Student: The target is the transcriptional regulator MraZ from Eubacteriales.

Target sequence: MITVLIGKYTNTLDPKGRVIIPAAFRYDLKEKFIITKGIEKCLYIYPEEEWISLVDRLKKAMPSSKEANRKALRFFSSNAAECELDKQGRILIPQHLREYASLSKELLFIGSLNKVEVWNPEFYEDADAEEVGAMLEEMDIEF

Starting minibinder sequence: NEKDEGPNPSQRFKNRLIFQEVKPYIDRYFKFKEKKREEPGDADYYQFLIQQAKELIIYKLAVLGKIGAYGLVLKSLEIIKERSDAQ

The two are predicted to dock like this:
Amino acid sequence: MITVLIGKYTNTLDPKGRVIIPAAFRYDLKEKFIITKGIEKCLYIYPEEEWISLVDRLKKAMPSSKEANRKALRFFSSNAAECELDKQGRILIPQHLREYASLSKELLFIGSLNKVEVWNPEFYEDADAEEVGAMLEEMDIEF
Amino acid sequence: NEKDEGPNPSQRFKNRLIFQEVKPYIDRYFKFKEKKREEPGDADYYQFLIQQAKELIIYKLAVLGKIGAYGLVLKSLEIIKERSDAQ
């Protein structure tokens, strides 16, 4: 079965850096999952199986025979932390990740099919599809 | 020096990660289209998932464009076109 994480939810970060993970995501996130930096000013939370799949694809795309590829994989993994839900359904978000995404009190959780994104709501923007739409039309791609 | 290869090393590193993030959405998009044909009783559900995957693909490609990774945007669009034409 394919993991499908969808929906938008909010929860509050406590003073210790803990937040309740929305109940809608807990079944697919299960007990162990990975939190890391996102592409923009946000965080990504991967189910363990999706994280392993990502790492496998990165290894195949970047053969370890080259030093640069080994450094890329090491740098990528050093920004990630394993997380576990506590008995109240909370995780602790490491301080350096909270700083990276400027997380403070209210957090926005967005299901992104294979992962969850975590945003400071002030920095969340809907997708800007204009440039991509123009490229799709230019290439005559029915999408 | 790696500076001559386009974006600085940190940005090129992020581009590799972002590309590996886009491919699963493309795969899901086409898988959901296949499922919609195979399971017509759930067609509305799969159409919803197709739309979600499409919006995520467009968003991730827009992010690639914003950070200057135009080659990866074009590569992704070519993959989408090839697979769309094959269906």

Tutor: Every structure and binding effect here comes from computation rather than experiment.

Student: What does Y25H do in the binder's first helix?

Tutor: Predicted binding is reduced, so the parent sequence stays. Histidine offers a smaller, more polar ring, but neither design can be placed reliably on the target, so contacts cannot explain the loss.

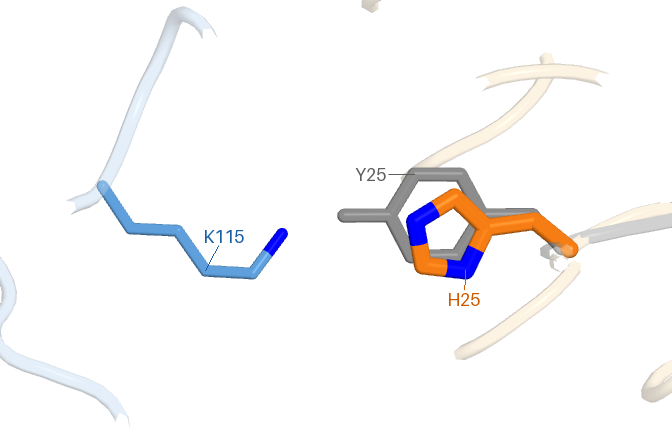
Y25H near target K115, with the old binder laid onto the new pose, the old side chain gray, the new one orange and target residues blue. Throughout, dashed lines are the polar contacts of just the one model drawn; some don't hold up in repeat predictions, and the text doesn't count them.

Student: And L49F, in the second helix?

Tutor: It ranks worse and is dropped. An aromatic ring replaces a branched side chain, with the binding arrangement still uncertain.

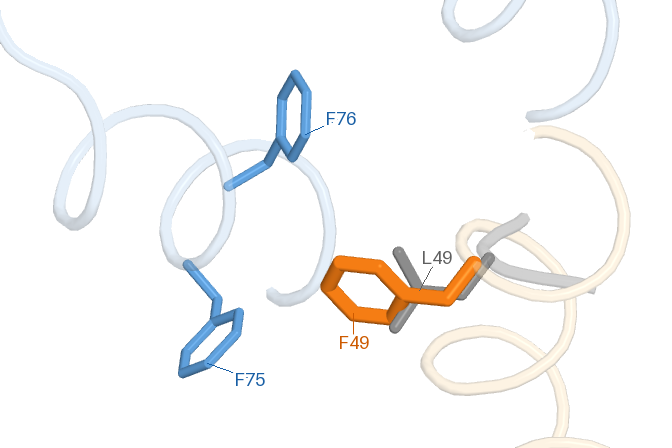
L49F near target F75 and F76, with the old binder laid onto the new pose.

Student: What about L17R, in the first helix?

Tutor: Predicted affinity falls, so leucine stays. Arginine puts a charge in place of a hydrophobic group, but there is no trustworthy pose to interpret.

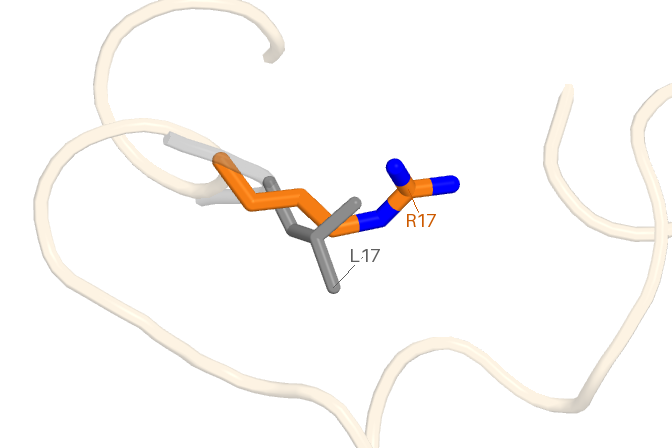
L17R, with the old binder laid onto the new pose and no target residue close enough to draw.

Student: The next step is R28Y, on the same helix.

Tutor: Predicted binding is greatly improved, and this becomes the parent sequence. The binder now has a credible pose, in which Y28 rests against target I2, T3, L113 and N114 and hydrogen-bonds to the T3 backbone. A rigid ring with a polar tip plausibly suits these two loops better than a flexible, charged arginine.

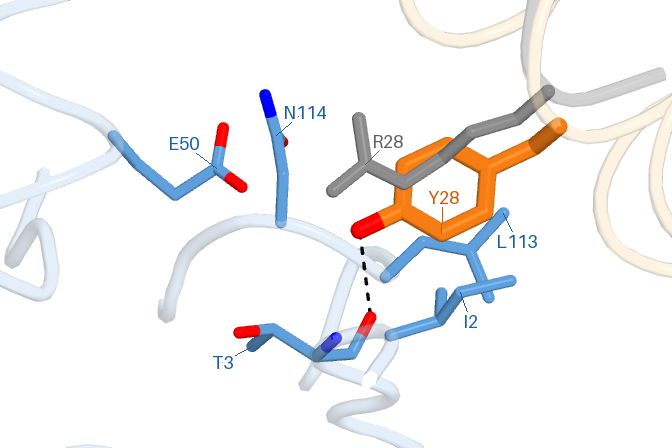
R28Y among target I2, T3, E50, L113 and N114.

Student: How does Y59H fare in the second helix?

Tutor: Predicted binding is essentially unchanged, and tyrosine is retained. Y59 hydrogen-bonds to target E40 and touches D126 and A127, whereas histidine lies against Y124. The new contact may offset those lost, though contacts elsewhere shift too.

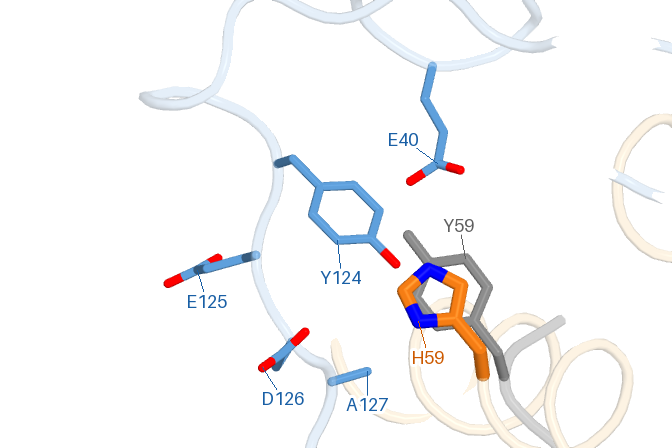
Y59H beside target E40, Y124, E125, D126 and A127.

Student: And E21L, in the first helix?

Tutor: It ranks about the same and is not kept. Both side chains touch target Y44, and leucine also reaches L54, while binder Y28 loses its hydrogen bond. The acidic group seems dispensable in this parent sequence.

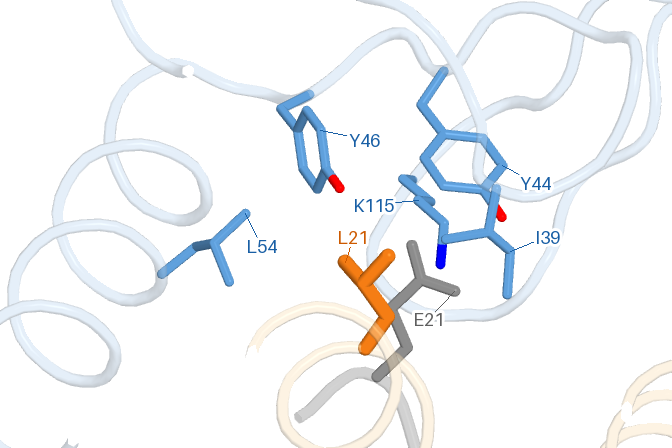
E21L with target I39, Y44, Y46, L54 and K115.

Student: What happens with I67K, in the second helix?

Tutor: Predicted affinity rises sharply, so K67 joins Y28 in the parent sequence. Isoleucine has no consistent partner, while lysine forms a salt bridge with target E125. That loop is rich in acidic residues, which probably favors a positive charge. Binder F13 also shifts from target M62 and F76 toward K71 and F75.

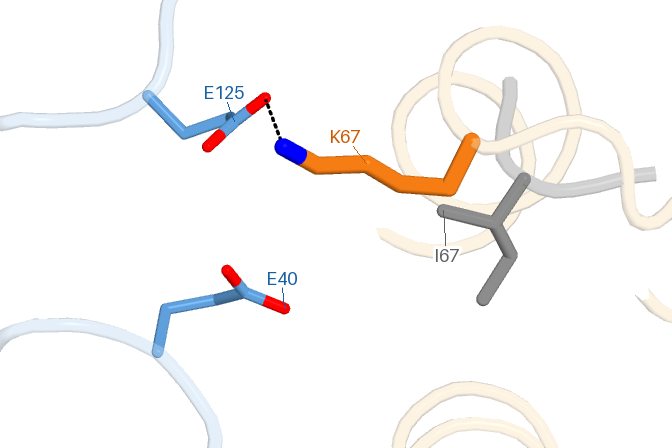
I67K with target E40 and E125.

Student: Suppose F13L in the first helix comes with S84E in the third.

Tutor: The pair is expected to hurt binding and is set aside. F13 nestles against target K71, A72 and F75, but leucine makes no lasting contact. Glutamate keeps serine's hydrogen bond to the target E142 backbone and adds packing with I141 and E142. Losing the ring may be the cost, but this step cannot separate the substitutions.

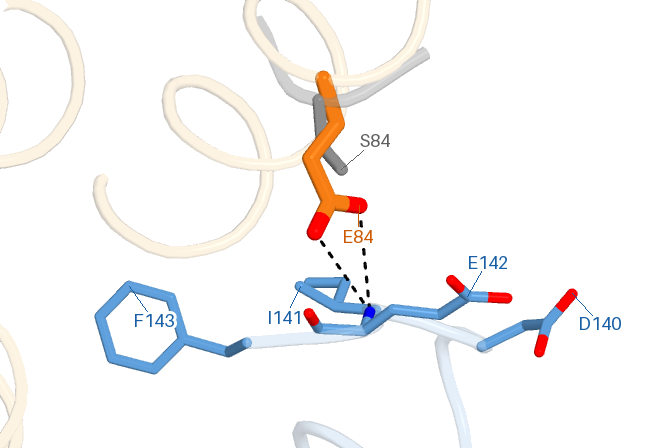
S84E beside target D140, I141, E142 and F143.

Student: What about Y28F together with L56M, in the second helix?

Tutor: That ranks far worse, and neither is kept. In the parent sequence, Y28 touches target V4, L113 and N114; phenylalanine, lacking the hydroxyl, loses V4. L56 touches target S112 and L113, and methionine loses L113. Looser packing around these loops is a likely cause, though either substitution could be responsible.

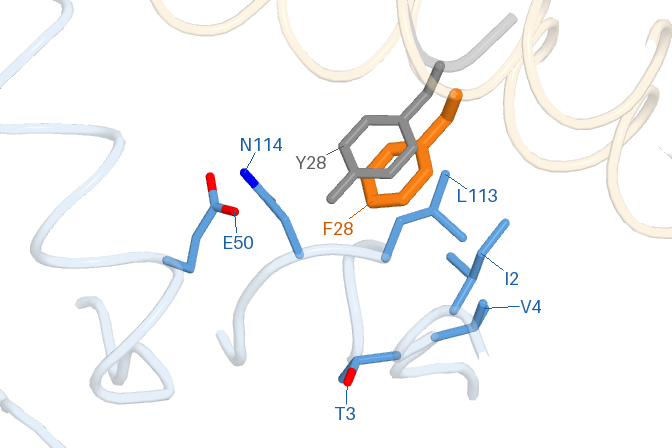
Y28F among target I2, T3, V4, E50, L113 and N114.

Student: And S84R alone?

Tutor: It is predicted to impair binding, so serine stays. The hydrogen bond moves from the backbone of target E142 to that of D140, and binder K66 loses its bond to the target D126 backbone. A long side chain may fit poorly here, even with a charge that complements the acidic tail.

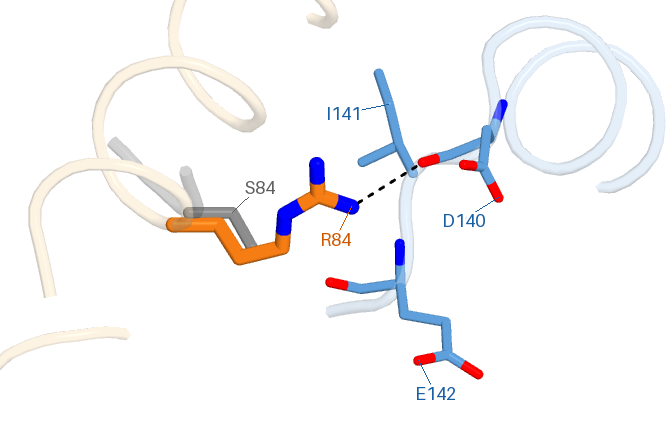
S84R beside target D140, I141 and E142.

Student: The next step combines K14V, in the first helix, with K67Y.

Tutor: Predicted binding is greatly reduced, and both lysines stay. K14 lies against target I39, which the shorter valine only grazes. Y67 gives up the salt bridge to target E125 for a faint contact with E40. Given the I67K result, the lost charge probably matters, but K14V may contribute.

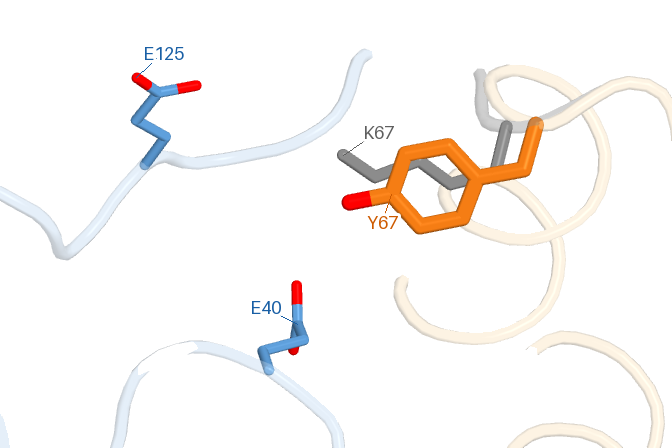
K67Y with target E40 and E125.

Student: What does F13D do by itself?

Tutor: Predicted affinity falls, so F13 remains. Aspartate holds none of the ring's contacts with target K71, A72 and F75. Leucine loses them too, which suggests that this target helix favors a large aromatic side chain.

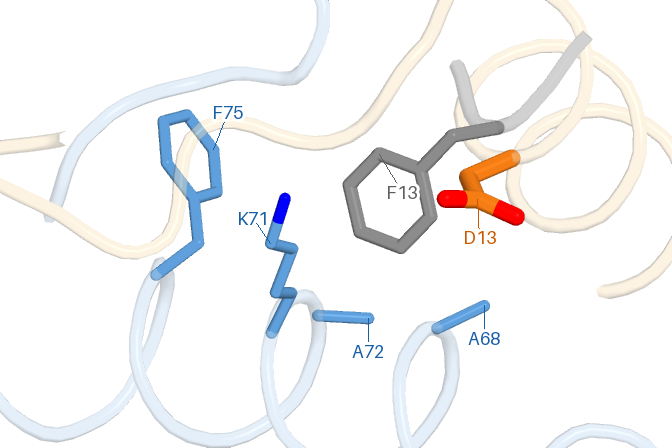
F13D near target A68, K71, A72 and F75.

Student: How about Y70K, in the third helix?

Tutor: Predicted binding is about the same, and the parent sequence stands. Tyrosine just brushes target E131, while lysine forms a salt bridge with it. The cost of taking those charges away from water may cancel their attraction.

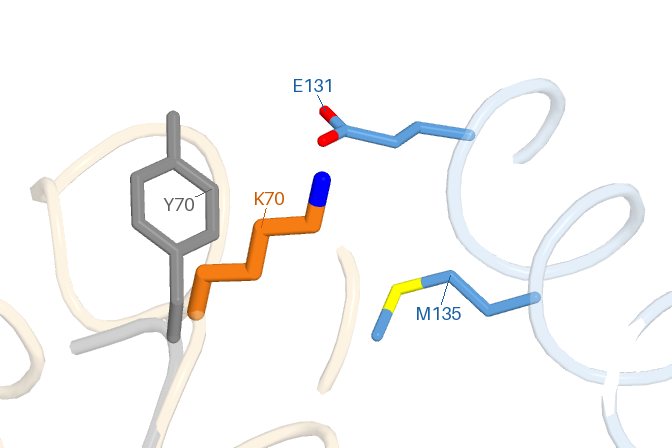
Y70K with target E131 and M135.

Student: And Y59H again, now that K67 is present?

Tutor: It again ranks about level and is not carried forward. Here tyrosine sits against target Y124, E125 and A127 and hydrogen-bonds to the E125 backbone, while histidine only skims those residues. The contacts do not explain why this costs so little.

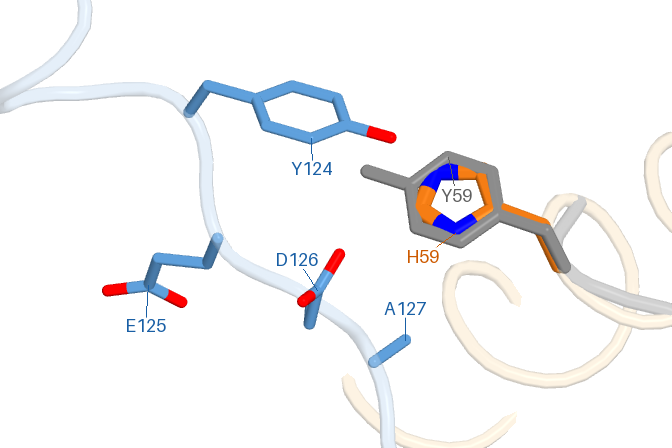
Y59H beside target Y124, E125, D126 and A127.

Student: What about P24V in the first helix with G65L in the second?

Tutor: Predicted binding is improved, and both enter the parent sequence. Valine touches target R57, as proline does. Glycine has no stable contact, but leucine reaches target E131 and M135. The added packing may help, as may removing proline and glycine, which tend to destabilize helices. Neither substitution can be credited alone.

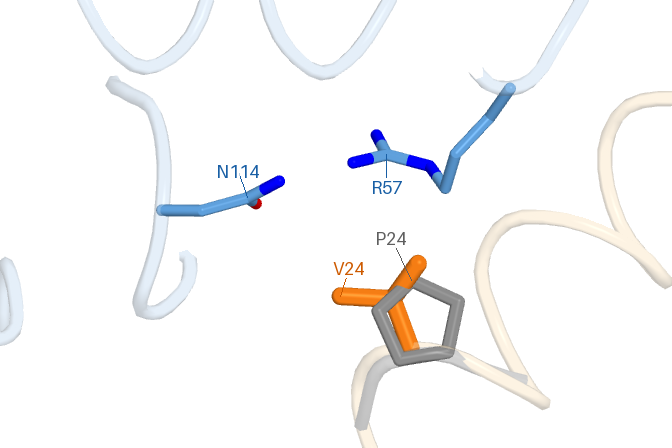
P24V with target R57 and N114.

Student: And K3E, in the binder's opening loop, with Q20M in the first helix?

Tutor: Predicted affinity hardly moves, so neither is adopted. Position 3 has no regular target partner with either charge. Q20 touches target A61 and methionine touches L58 instead, apparently an even trade along one helix.

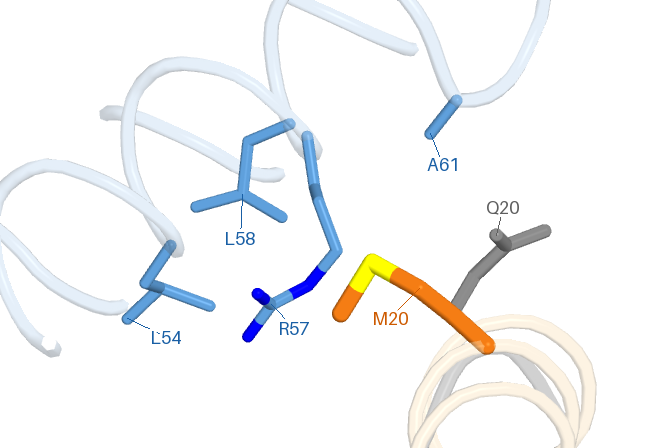
Q20M near target L54, R57, L58 and A61.

Student: Which design ranks best overall?

Tutor: The one carrying P24V, R28Y, G65L and I67K. It ranks far better than the start and has a confidently predicted interface.

Its sequence is: NEKDEGPNPSQRFKNRLIFQEVKVYIDYYFKFKEKKREEPGDADYYQFLIQQAKELIIYKLAVLLKKGAYGLVLKSLEIIKERSDAQ

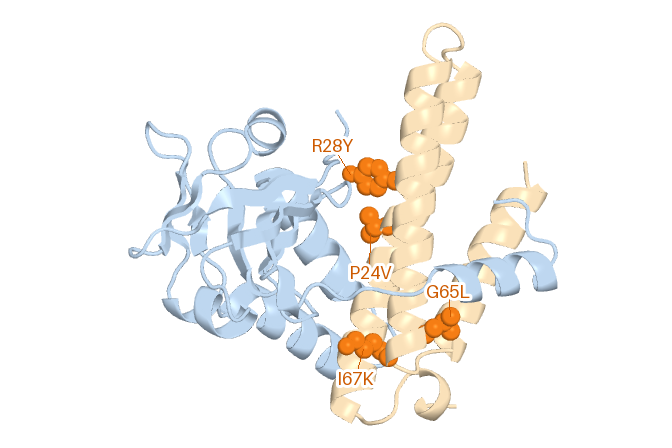
The whole final complex, with the target pale blue, the binder pale orange and side chains that differ from the start as orange spheres.

Student: So what does this target want from a binder?

Tutor: The predictions most clearly favor tyrosine at binder position 28, against the target loops around T3 and L113, and lysine at 67, paired with target E125. They also favor phenylalanine at 13, against target K71, A72 and F75, and the combination of valine at 24 and leucine at 65.

In the final model, binder L65, Y70, V73, L74 and L77 cluster around target M135, while binder Y29, I57, I58 and I80 meet target F143. That suggests keeping these surfaces hydrophobic, although most of those positions are not varied here. Binder positions 3, 20, 21, 59 and 70 tolerate the substitutions tried without a predicted gain.

The predictions argue against aspartate at 13, arginine at 84, and the paired substitutions that thin the packing at 28 and 56 or remove the lysines at 14 and 67. Y25H, L49F and L17R also rank worse, though only in the uncertainly placed starting design. Positive charge is favored selectively: it is expected to help at 67, do little at 70 and hurt at 84, although all three face acidic parts of the target.